# Fitting a minibinder to 3-dehydroquinate dehydratase

The binder covers an exposed strand edge, its flanking loops and a neighbouring helix on 3-dehydroquinate dehydratase from Yersinia pseudotuberculosis serotype IB. All structures and binding changes here are computed, not measured.

Target sequence: MSDKFHILLLNGPNLNLLGTREPEKYGYTTLAEIVSQLEIQAQGMDVALSHLQSNAEHALIDSIHQARGNTDFILINPAAFTHTSVALRDALLGVQIPFIEIHLSNVHAREPFRHHSYLSDIAVGVICGLGADGYNFALQAAVNRLSKSN

Starting binder: GVPIGKEPDEANVEAAAMLREADGEPLWLSVPKPEGKPDPERDRRLKLELGALLAERFDAASAARKAAQ

This is the structural model for those sequences.
């Protein structure tokens, strides 16, 4: 199968608990269901989708490093690392792959320590408060941007 | 409709998205919280509109057509 683009989906700590943790805030869709729906969407666009969820900062960083030279776009829900990880920020800057930052909820309506993102000022897009649909919108937006910029 | 412009006050929105335009400037889309009582149907409709606008604004061909007008 010939793929037009390769997109890497990264999910940070605790996102493996989606569907059971705070469903009134995050919804009932599991991460596995989100990824499955994105894989179907990506196949329909001739896009190769790779994905990783990890609670370990170094695993996410190493994945970003491994994407250099073979990945066209990153979709990342950094979870708590949004607010704490200069290292994750520096990894994304270092590989110079465009990325969209995703949050299921509106992080700005939560605790004050969640109001700052180390990623948003260097992201090409940020999506928050759309629940699981935010991932689907992010994938479509990334593909549209890649398709038109050649 | 969905307000388009500068970064919204986070206390006043249900959802938001930012696109970085070709010149590097951020452009924000948002779903404001309803005035008064909750309105879930309004929120659902505006979130769908936000998603559609997000896809359209990332479409470079669409941006080029608008610039040529």
């Amino acid at each position: 199968m010939s793929d037009k683009f390769h997109i890497l989906l990264l999910n940070g700590p605790n996102l493996n608990l989606l569907g059971t943790r705070e469903p009134e805030k995050y919804g009932y869709t599991t991460l596995a269901e989100i990824v499955s729906q994105l894989e179907i969407q990506a196949q329909g666009m001739d896009v190769a989708l790779s994905h990783l969820q990890s609670n370990a900062e170094h695993a996410l960083i190493d994945s970003i490093h491994q994407a250099r030279g073979n990945t066209d776009f990153i979709l990342i829900n950094p979870a708590a690392f949004t607010h704490t990880s200069v290292a994750l920020r520096d990894a994304l800057l270092g590989v110079q792959i465009p990325f969209i930052e995703i949050h299921l909820s509106n992080v700005h309506a939560r605790e004050p320590f969640r109001h700052h993102s180390y990623l948003s000022d260097i992201a090409v897009g940020v999506i928050c408060g759309l629940g699981a649909d935010g991932y689907n919108f992010a994938l479509q937006a990334a593909v549209n941007r890649l398709s038109k910029s050649n | 409709g969905v307000p388009i412009g500068k970064e919204p006050d986070e206390a006043n929105v249900e959802a938001a998205a930012m696109l970085r335009e070709a010149d590097g400037e951020p452009l924000w889309l948002s779903v404001p919280k309803p005035e008064g009582k909750p309105d879930p149907e309004r929120d659902r409709r505006l979130k769908l509109e936000l998603g559609a606008l997000l896809a359209e604004r990332f479409d470079a061909a669409s941006a080029a057509r608008k610039a040529a007008q």

Residues numbered up to 69 belong to the binder, and all higher numbers to the target. Each variant is ranked against the parent sequence, the best design so far.

## Trial 1: asparagine in place of Val13, threonine in place of Phe58

What happens when a loop position and a helix position turn polar?

Prediction: The modelled interface deteriorates sharply. In the parent, Val13 makes a backbone hydrogen bond to Asn106, and Phe58 rests against Ala141 and Arg145. The variant cannot be placed reliably, so lost aromatic packing is only a possible cause.

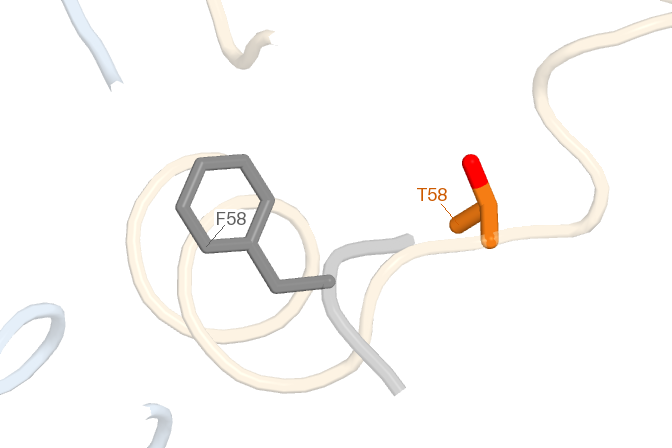
Threonine (orange) in place of Phe58 (gray), with the old binder overlaid on the new pose and no target residue (blue in other close-ups) near enough to draw. Throughout, dashed lines are the polar contacts of just the one model drawn; the description keeps to bonds found in a majority of the models.

## Trial 2: tyrosine in place of Ala16, phenylalanine in place of Leu54

How do aromatic rings fare on the binder's strand and helix?

Prediction: The modelled interaction gets much stronger, and this becomes the parent sequence. Tyr16 keeps the backbone pairing with Cys128, adding packing against it and Asn106 and a hydrogen bond to His108. Leucine met only Ile127, whereas Phe54 also reaches Ile100, Gly125 and Ala141, a nonpolar patch suited to a broad ring. Either substitution or both could be responsible.

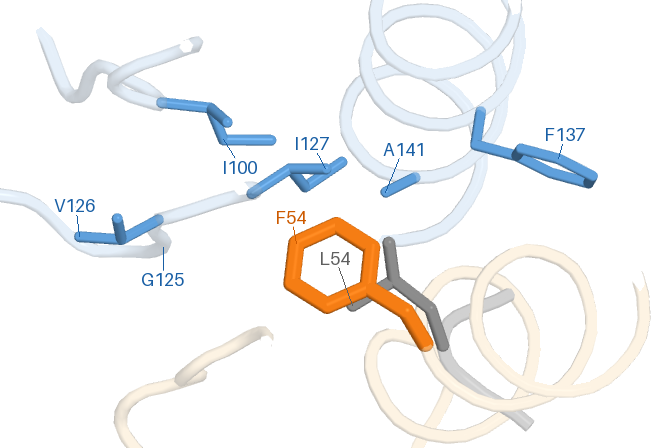
Phenylalanine in place of Leu54, with target Ile100, Gly125, Ile127 and Ala141.

## Trial 3: phenylalanine in place of both Arg20 and Lys47

Can rings replace positive charges on the strand and helix?

Prediction: The pair is predicted to diminish binding greatly, leaving no dependable pose. Arg20 had hydrogen-bonded to the backbone of Ser120, Asp121 and Ala123, and Lys47 to that of Gly129. Phenylalanine side chains cannot donate these bonds, a plausible cause.

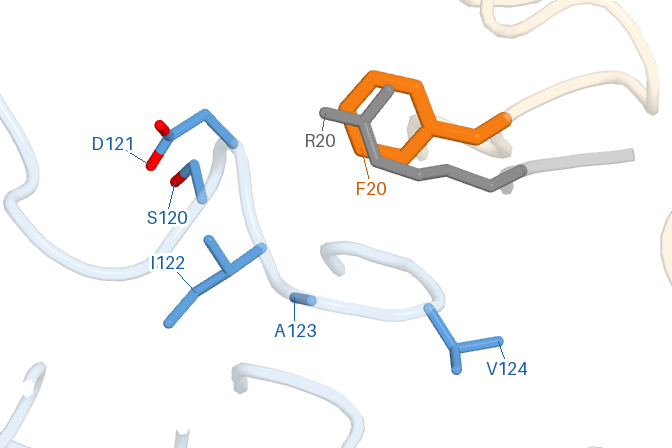
Phenylalanine in place of Arg20, with target Ser120 through Val124.

## Trial 4: methionine in place of Phe54, glutamate in place of Arg65

What do a flexible chain and a reversed charge do on the helix?

Prediction: Computed affinity decreases. Of the ring's partners, Met54 retains only Ile127. Position 65 has no lasting target contact in either form, so reduced packing at 54 is the likelier explanation.

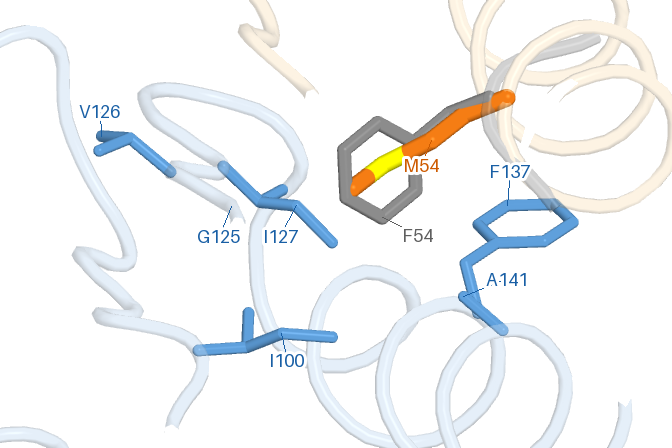
Methionine in place of Phe54, with target Ile100, Ile127 and Ala141.

## Trial 5: threonine in place of Met18, tyrosine in place of Ala55

What follows from a shorter strand residue and a bulkier helix residue?

Prediction: The modelled interaction gets much weaker. Thr18 trades packing against Val126 for a hydrogen bond to its backbone. Tyr55 bonds to Gln140 but gives up alanine's contacts with Ala141 and Asn144. Arg20 also loses its bond to Ser120, and the new polar contacts apparently fail to compensate.

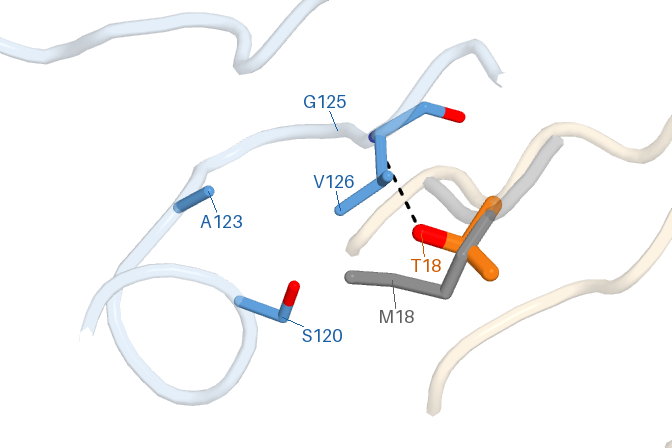
Threonine in place of Met18, with target Gly125 and Val126.

## Trial 6: isoleucine in place of Lys47, leucine in place of Ala55

Does a more hydrophobic helix make a difference?

Prediction: Modelled affinity is about the same, and the parent stays. Ile47 still meets Leu130 but cannot bond to Gly129, while Leu55 gains Phe137 and loses the backbone bond to Asn144. Gains and losses may cancel.

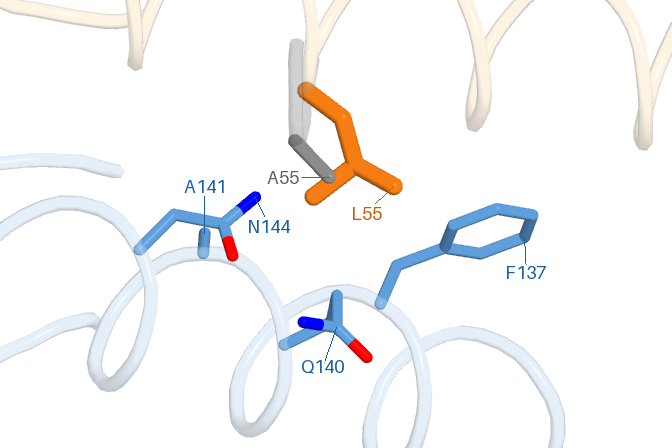
Leucine in place of Ala55, with target Phe137, Gln140, Ala141 and Asn144.

## Trial 7: glutamine in place of Tyr16, tryptophan in place of Leu19

What if the strand drops one aromatic residue and adds another?

Prediction: The modelled interaction holds roughly steady, and neither substitution is kept. Gln16 preserves the Cys128 pairing and hydrogen-bonds to Asn106 instead of His108, perhaps an even exchange. Trp19, like leucine, only grazes Val124 and Gly125.

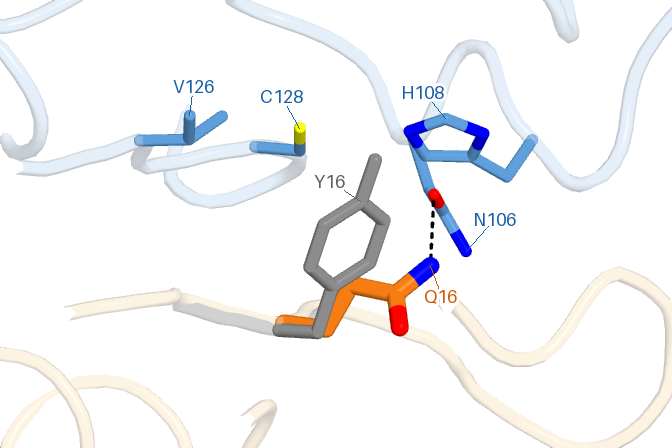
Glutamine in place of Tyr16, with target Asn106, His108 and Cys128.

## Trial 8: lysine in place of Glu10, isoleucine in place of Glu14

How does removing acidic residues from the loop and strand play out?

Prediction: The pair is predicted to boost binding and is carried forward. Lys10 keeps glutamate's backbone bond to Asn106 and contact with His108, while position 14 still only brushes Asn106 and Gly129. These contacts do not explain the gain.

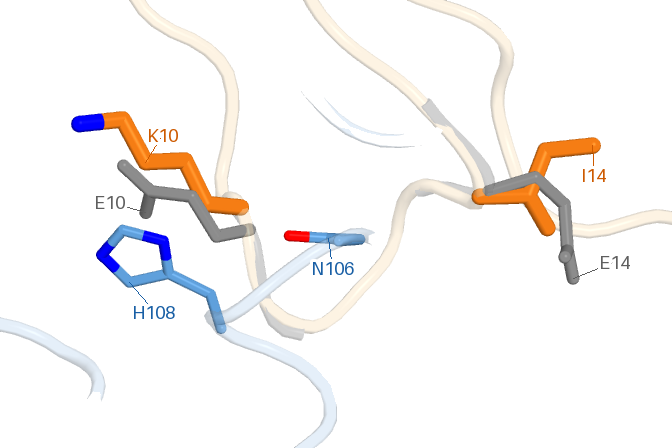
Lysine in place of Glu10 and isoleucine in place of Glu14, with target Asn106 and His108.

## Trial 9: tyrosine in place of both Ala15 and Phe54

How does the target receive hydroxyl-bearing rings on the strand and helix?

Prediction: The modelled interface deteriorates. Tyr15 adds contact with Leu130. Tyr54 bonds to the Val126 backbone but leaves Ile100 and Gly125, suggesting that satisfying its hydroxyl costs nonpolar packing.

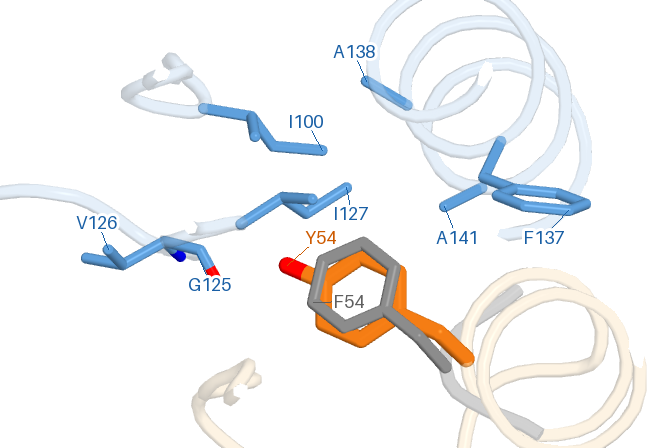
Tyrosine in place of Phe54, with target Ile100, Val126, Ile127 and Ala141.

## Trial 10: phenylalanine in place of Tyr16, alanine in place of Lys47

How much do a strand hydroxyl and a helix amine matter?

Prediction: Computed affinity hardly moves, so the parent stays. The hydrogen bonds to His108 and Gly129 disappear, but Phe16 lies against Asn106, His108 and Cys128. Those bonds may be dispensable, or offset by new ones from Phe58 and Ser62 to Arg145.

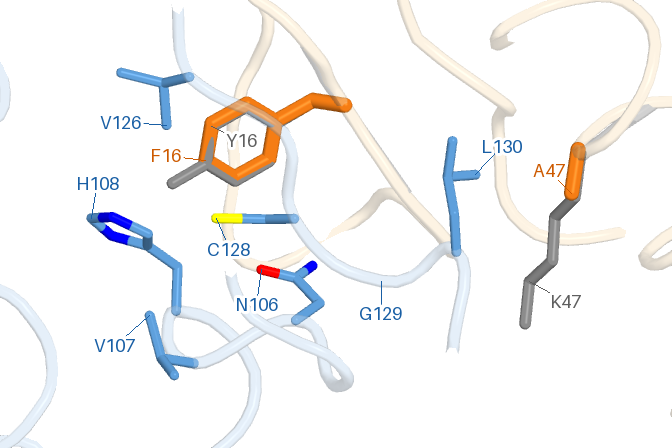
Phenylalanine in place of Tyr16 and alanine in place of Lys47, with target His108, Cys128, Gly129 and Leu130.

## Trial 11: lysine in place of both Ile14 and Arg20

What do lysines do toward either end of the strand?

Prediction: The modelled interaction gets weaker. Lys14 remains peripheral and Lys20 reproduces arginine's contacts, so neither offers a direct explanation. The cost may lie elsewhere, since the Tyr16 bond to His108, Met18 packing against Val126 and Lys47 bond to Gly129 all disappear.

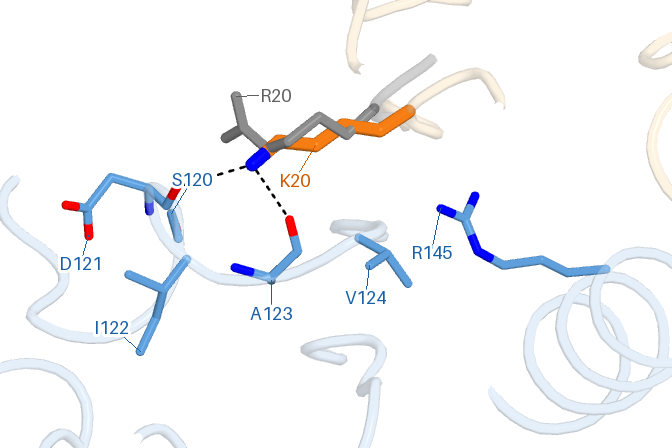
Lysine in place of Arg20, with target Asp121, Ala123, Val124 and Arg145.

## Trial 12: valine in place of Leu19, isoleucine in place of Ala55

How do beta-branched side chains fare at these strand and helix positions?

Prediction: The modelled interface improves greatly, giving a new parent sequence. Val19 only skims Val124. Ile55 keeps Gln140 and exchanges Ala141 and Asn144 for Phe137, a natural hydrophobic partner. Asp59 now bonds to Asn144 and Ser62 meets Arg145, so the helix may sit better, though neither substitution can be credited alone.

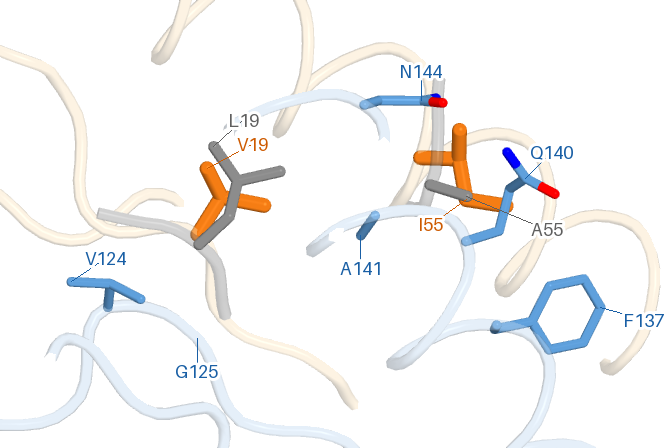
Isoleucine in place of Ala55 and valine in place of Leu19, with target Val124, Phe137 and Gln140.

## Trial 13: tyrosine in place of Ala17, tryptophan in place of Asp59

What comes of adding bulk to both strand and helix?

Prediction: Expected affinity decreases steeply. Alanine nestled against Ile127, which Tyr17 scarcely reaches, hinting that the ring does not fit there. Trp59 touches Asn144 and Lys148 but forfeits aspartate's hydrogen bond to Asn144.

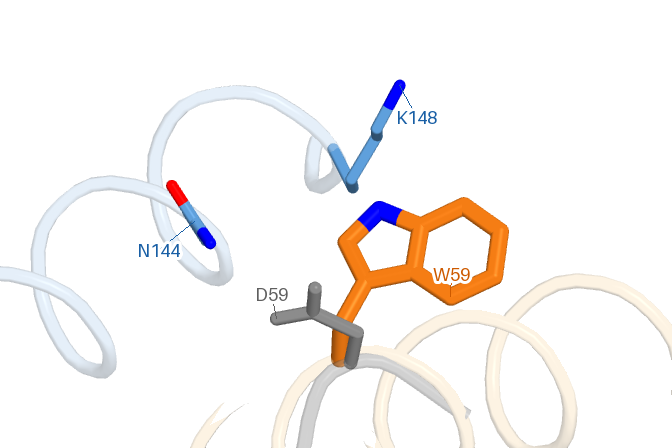
Tryptophan in place of Asp59, with target Asn144 and Lys148.

## Trial 14: proline in place of Arg20, asparagine in place of Ser62

What about a rigid strand residue paired with an amide on the helix?

Prediction: Together they are predicted to diminish binding. Pro20 still touches Val124 but, lacking both a backbone NH and side-chain donors, makes none of arginine's hydrogen bonds. That probably outweighs the new bond from Asn62 to Arg145.

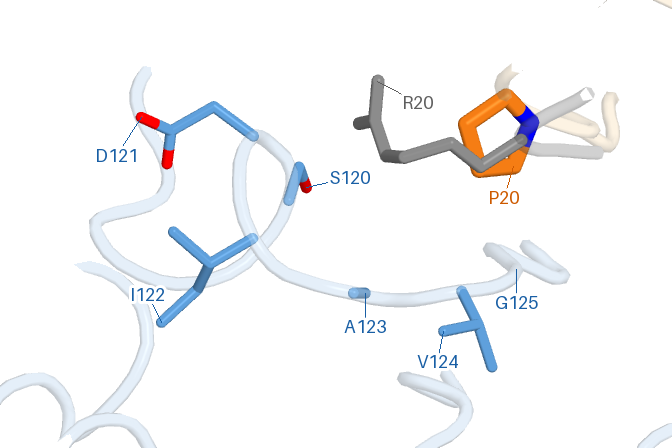
Proline in place of Arg20, with target Ser120 through Gly125.

## Trial 15: glycine in place of Ile55, aspartate in place of Lys66

How does the helix respond to one side chain removed and one charge reversed?

Prediction: The modelled interaction gets weaker. Gly55 has no side chain to set against Phe137 and Gln140, and Asp59 loses its bond to Asn144. Position 66 is marginal before and after, making glycine, which also tends to loosen helices, the likelier cause.

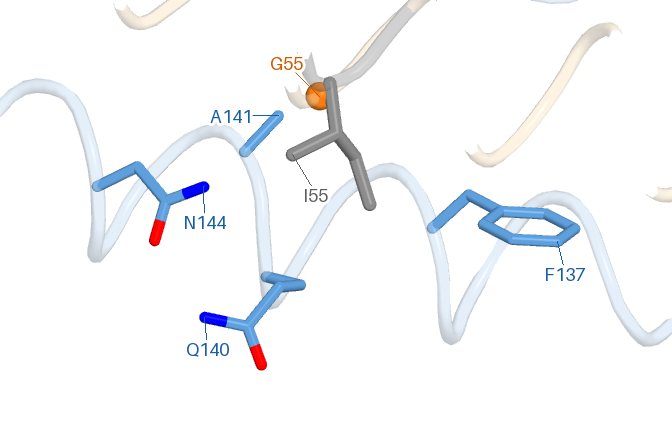
Glycine in place of Ile55, with target Phe137, Gln140 and Asn144.

## Trial 16: valine in place of Tyr16, tryptophan in place of Asp59

What if a strand residue shrinks while a helix residue grows?

Prediction: The modelled interface deteriorates. Val16 holds Cys128 but no longer reaches Asn106 or His108. Trp59 leaves Asn144 for Lys148 and a backbone bond to Arg145. Either loss could matter.

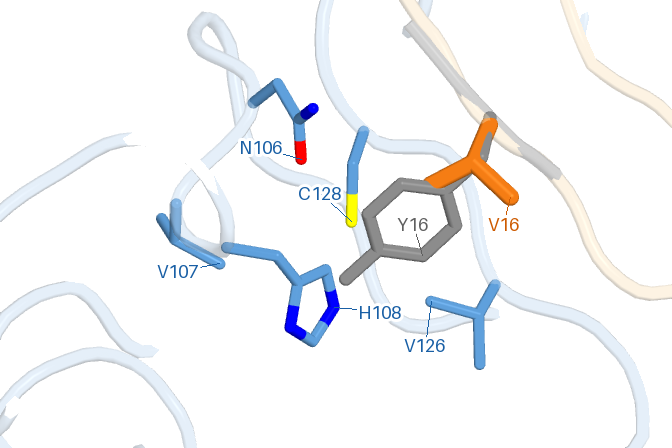
Valine in place of Tyr16, with target Asn106, His108 and Cys128.

## Trial 17: arginine in place of Met18, valine in place of Ile55

What results from another positive charge on the strand and a trimmed helix residue?

Prediction: Modelled affinity decreases substantially. Val55 keeps isoleucine's partners. Arg18 bonds to the backbone of Ser120 and Ala123, while Arg20 loses its bonds to both and to Asp121. The arginines appear to compete for one loop.

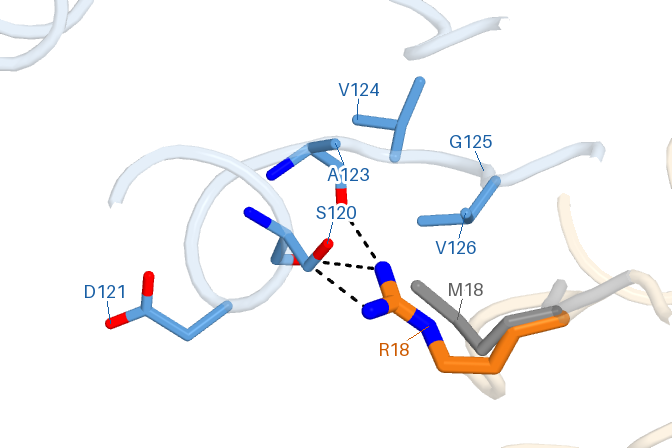
Arginine in place of Met18, with target Ser120, Asp121, Ala123 and Val126.

## Trial 18: phenylalanine in place of Ala17, leucine in place of Phe54

Can a phenyl ring move from helix to strand?

Prediction: The modelled interaction gets far weaker. Phe17 meets only Ile127, as alanine did. Leu54 contacts Ile127 and Phe137 but leaves Ile100, Gly125 and Ala141, and Asp59 parts from Asn144. The relocated ring seemingly cannot replace that coverage.

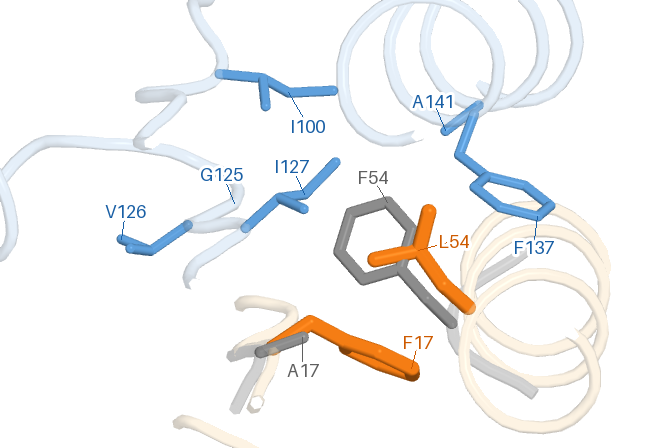
Leucine in place of Phe54 and phenylalanine in place of Ala17, with target Ile100, Ile127, Phe137 and Ala141.

## Trial 19: phenylalanine in place of Tyr16, tryptophan in place of Met18

How does this aromatic pair fare on the strand?

Prediction: Computed affinity decreases. Trp18 adds packing against Ser120 and Ala123, Phe16 lacks the His108 hydrogen bond, and Asp59 loses Asn144. Because Phe16 is tolerated in trial 10, tryptophan is the likelier cause despite its wider contact.

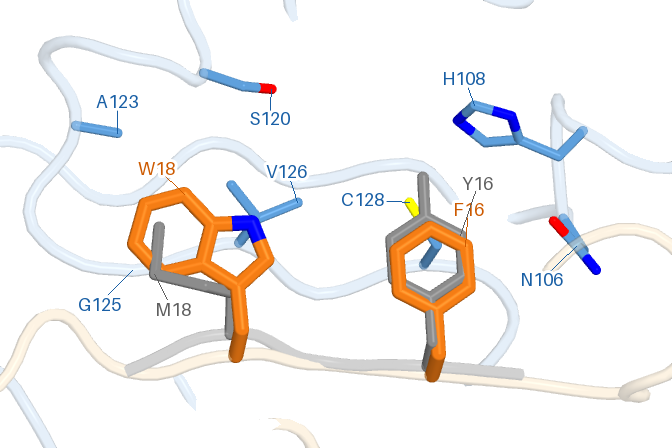
Phenylalanine in place of Tyr16 and tryptophan in place of Met18, with target His108, Ser120, Ala123 and Val126.

## The best design

The trial 12 design ranks highest, with predicted binding far stronger than at the start. It carries forward Lys10, Ile14, Tyr16, Val19, Phe54 and Ile55, and its interface is modelled with confidence.

Final sequence: GVPIGKEPDKANVIAYAMVREADGEPLWLSVPKPEGKPDPERDRRLKLELGALFIERFDAASAARKAAQ

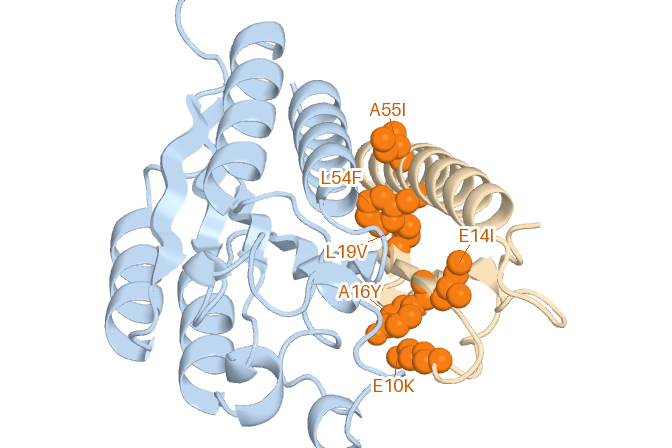
The final complex, with the target pale blue, the binder pale orange and side chains that differ from the start as orange spheres.

## What this target wants from a binder

The predictions favor a strand whose positions 16, 18 and 20 pair with the backbone of target Cys128, Val126 and Val124. Because substitutions come in pairs, individual side-chain preferences are inferences. Position 16 suits a residue that reaches the Asn106 loop, whether tyrosine, phenylalanine or glutamine. Small alanine is favored at 17, flexible nonpolar methionine at 18, and arginine at 20 to donate hydrogen bonds to the Ser120 loop.

On the helix, the predictions favor phenylalanine at 54 and 58 over the nonpolar surface around Ile100 and Ala141, isoleucine at 55 against Phe137, and aspartate at 59 bonding to Asn144. Lys47 appears replaceable by alanine or isoleucine.

They disfavor designs with rings at 17; threonine, arginine or tryptophan at 18; phenylalanine, proline or even lysine at 20; leucine, methionine or tyrosine at 54; glycine or tyrosine at 55; and tryptophan at 59.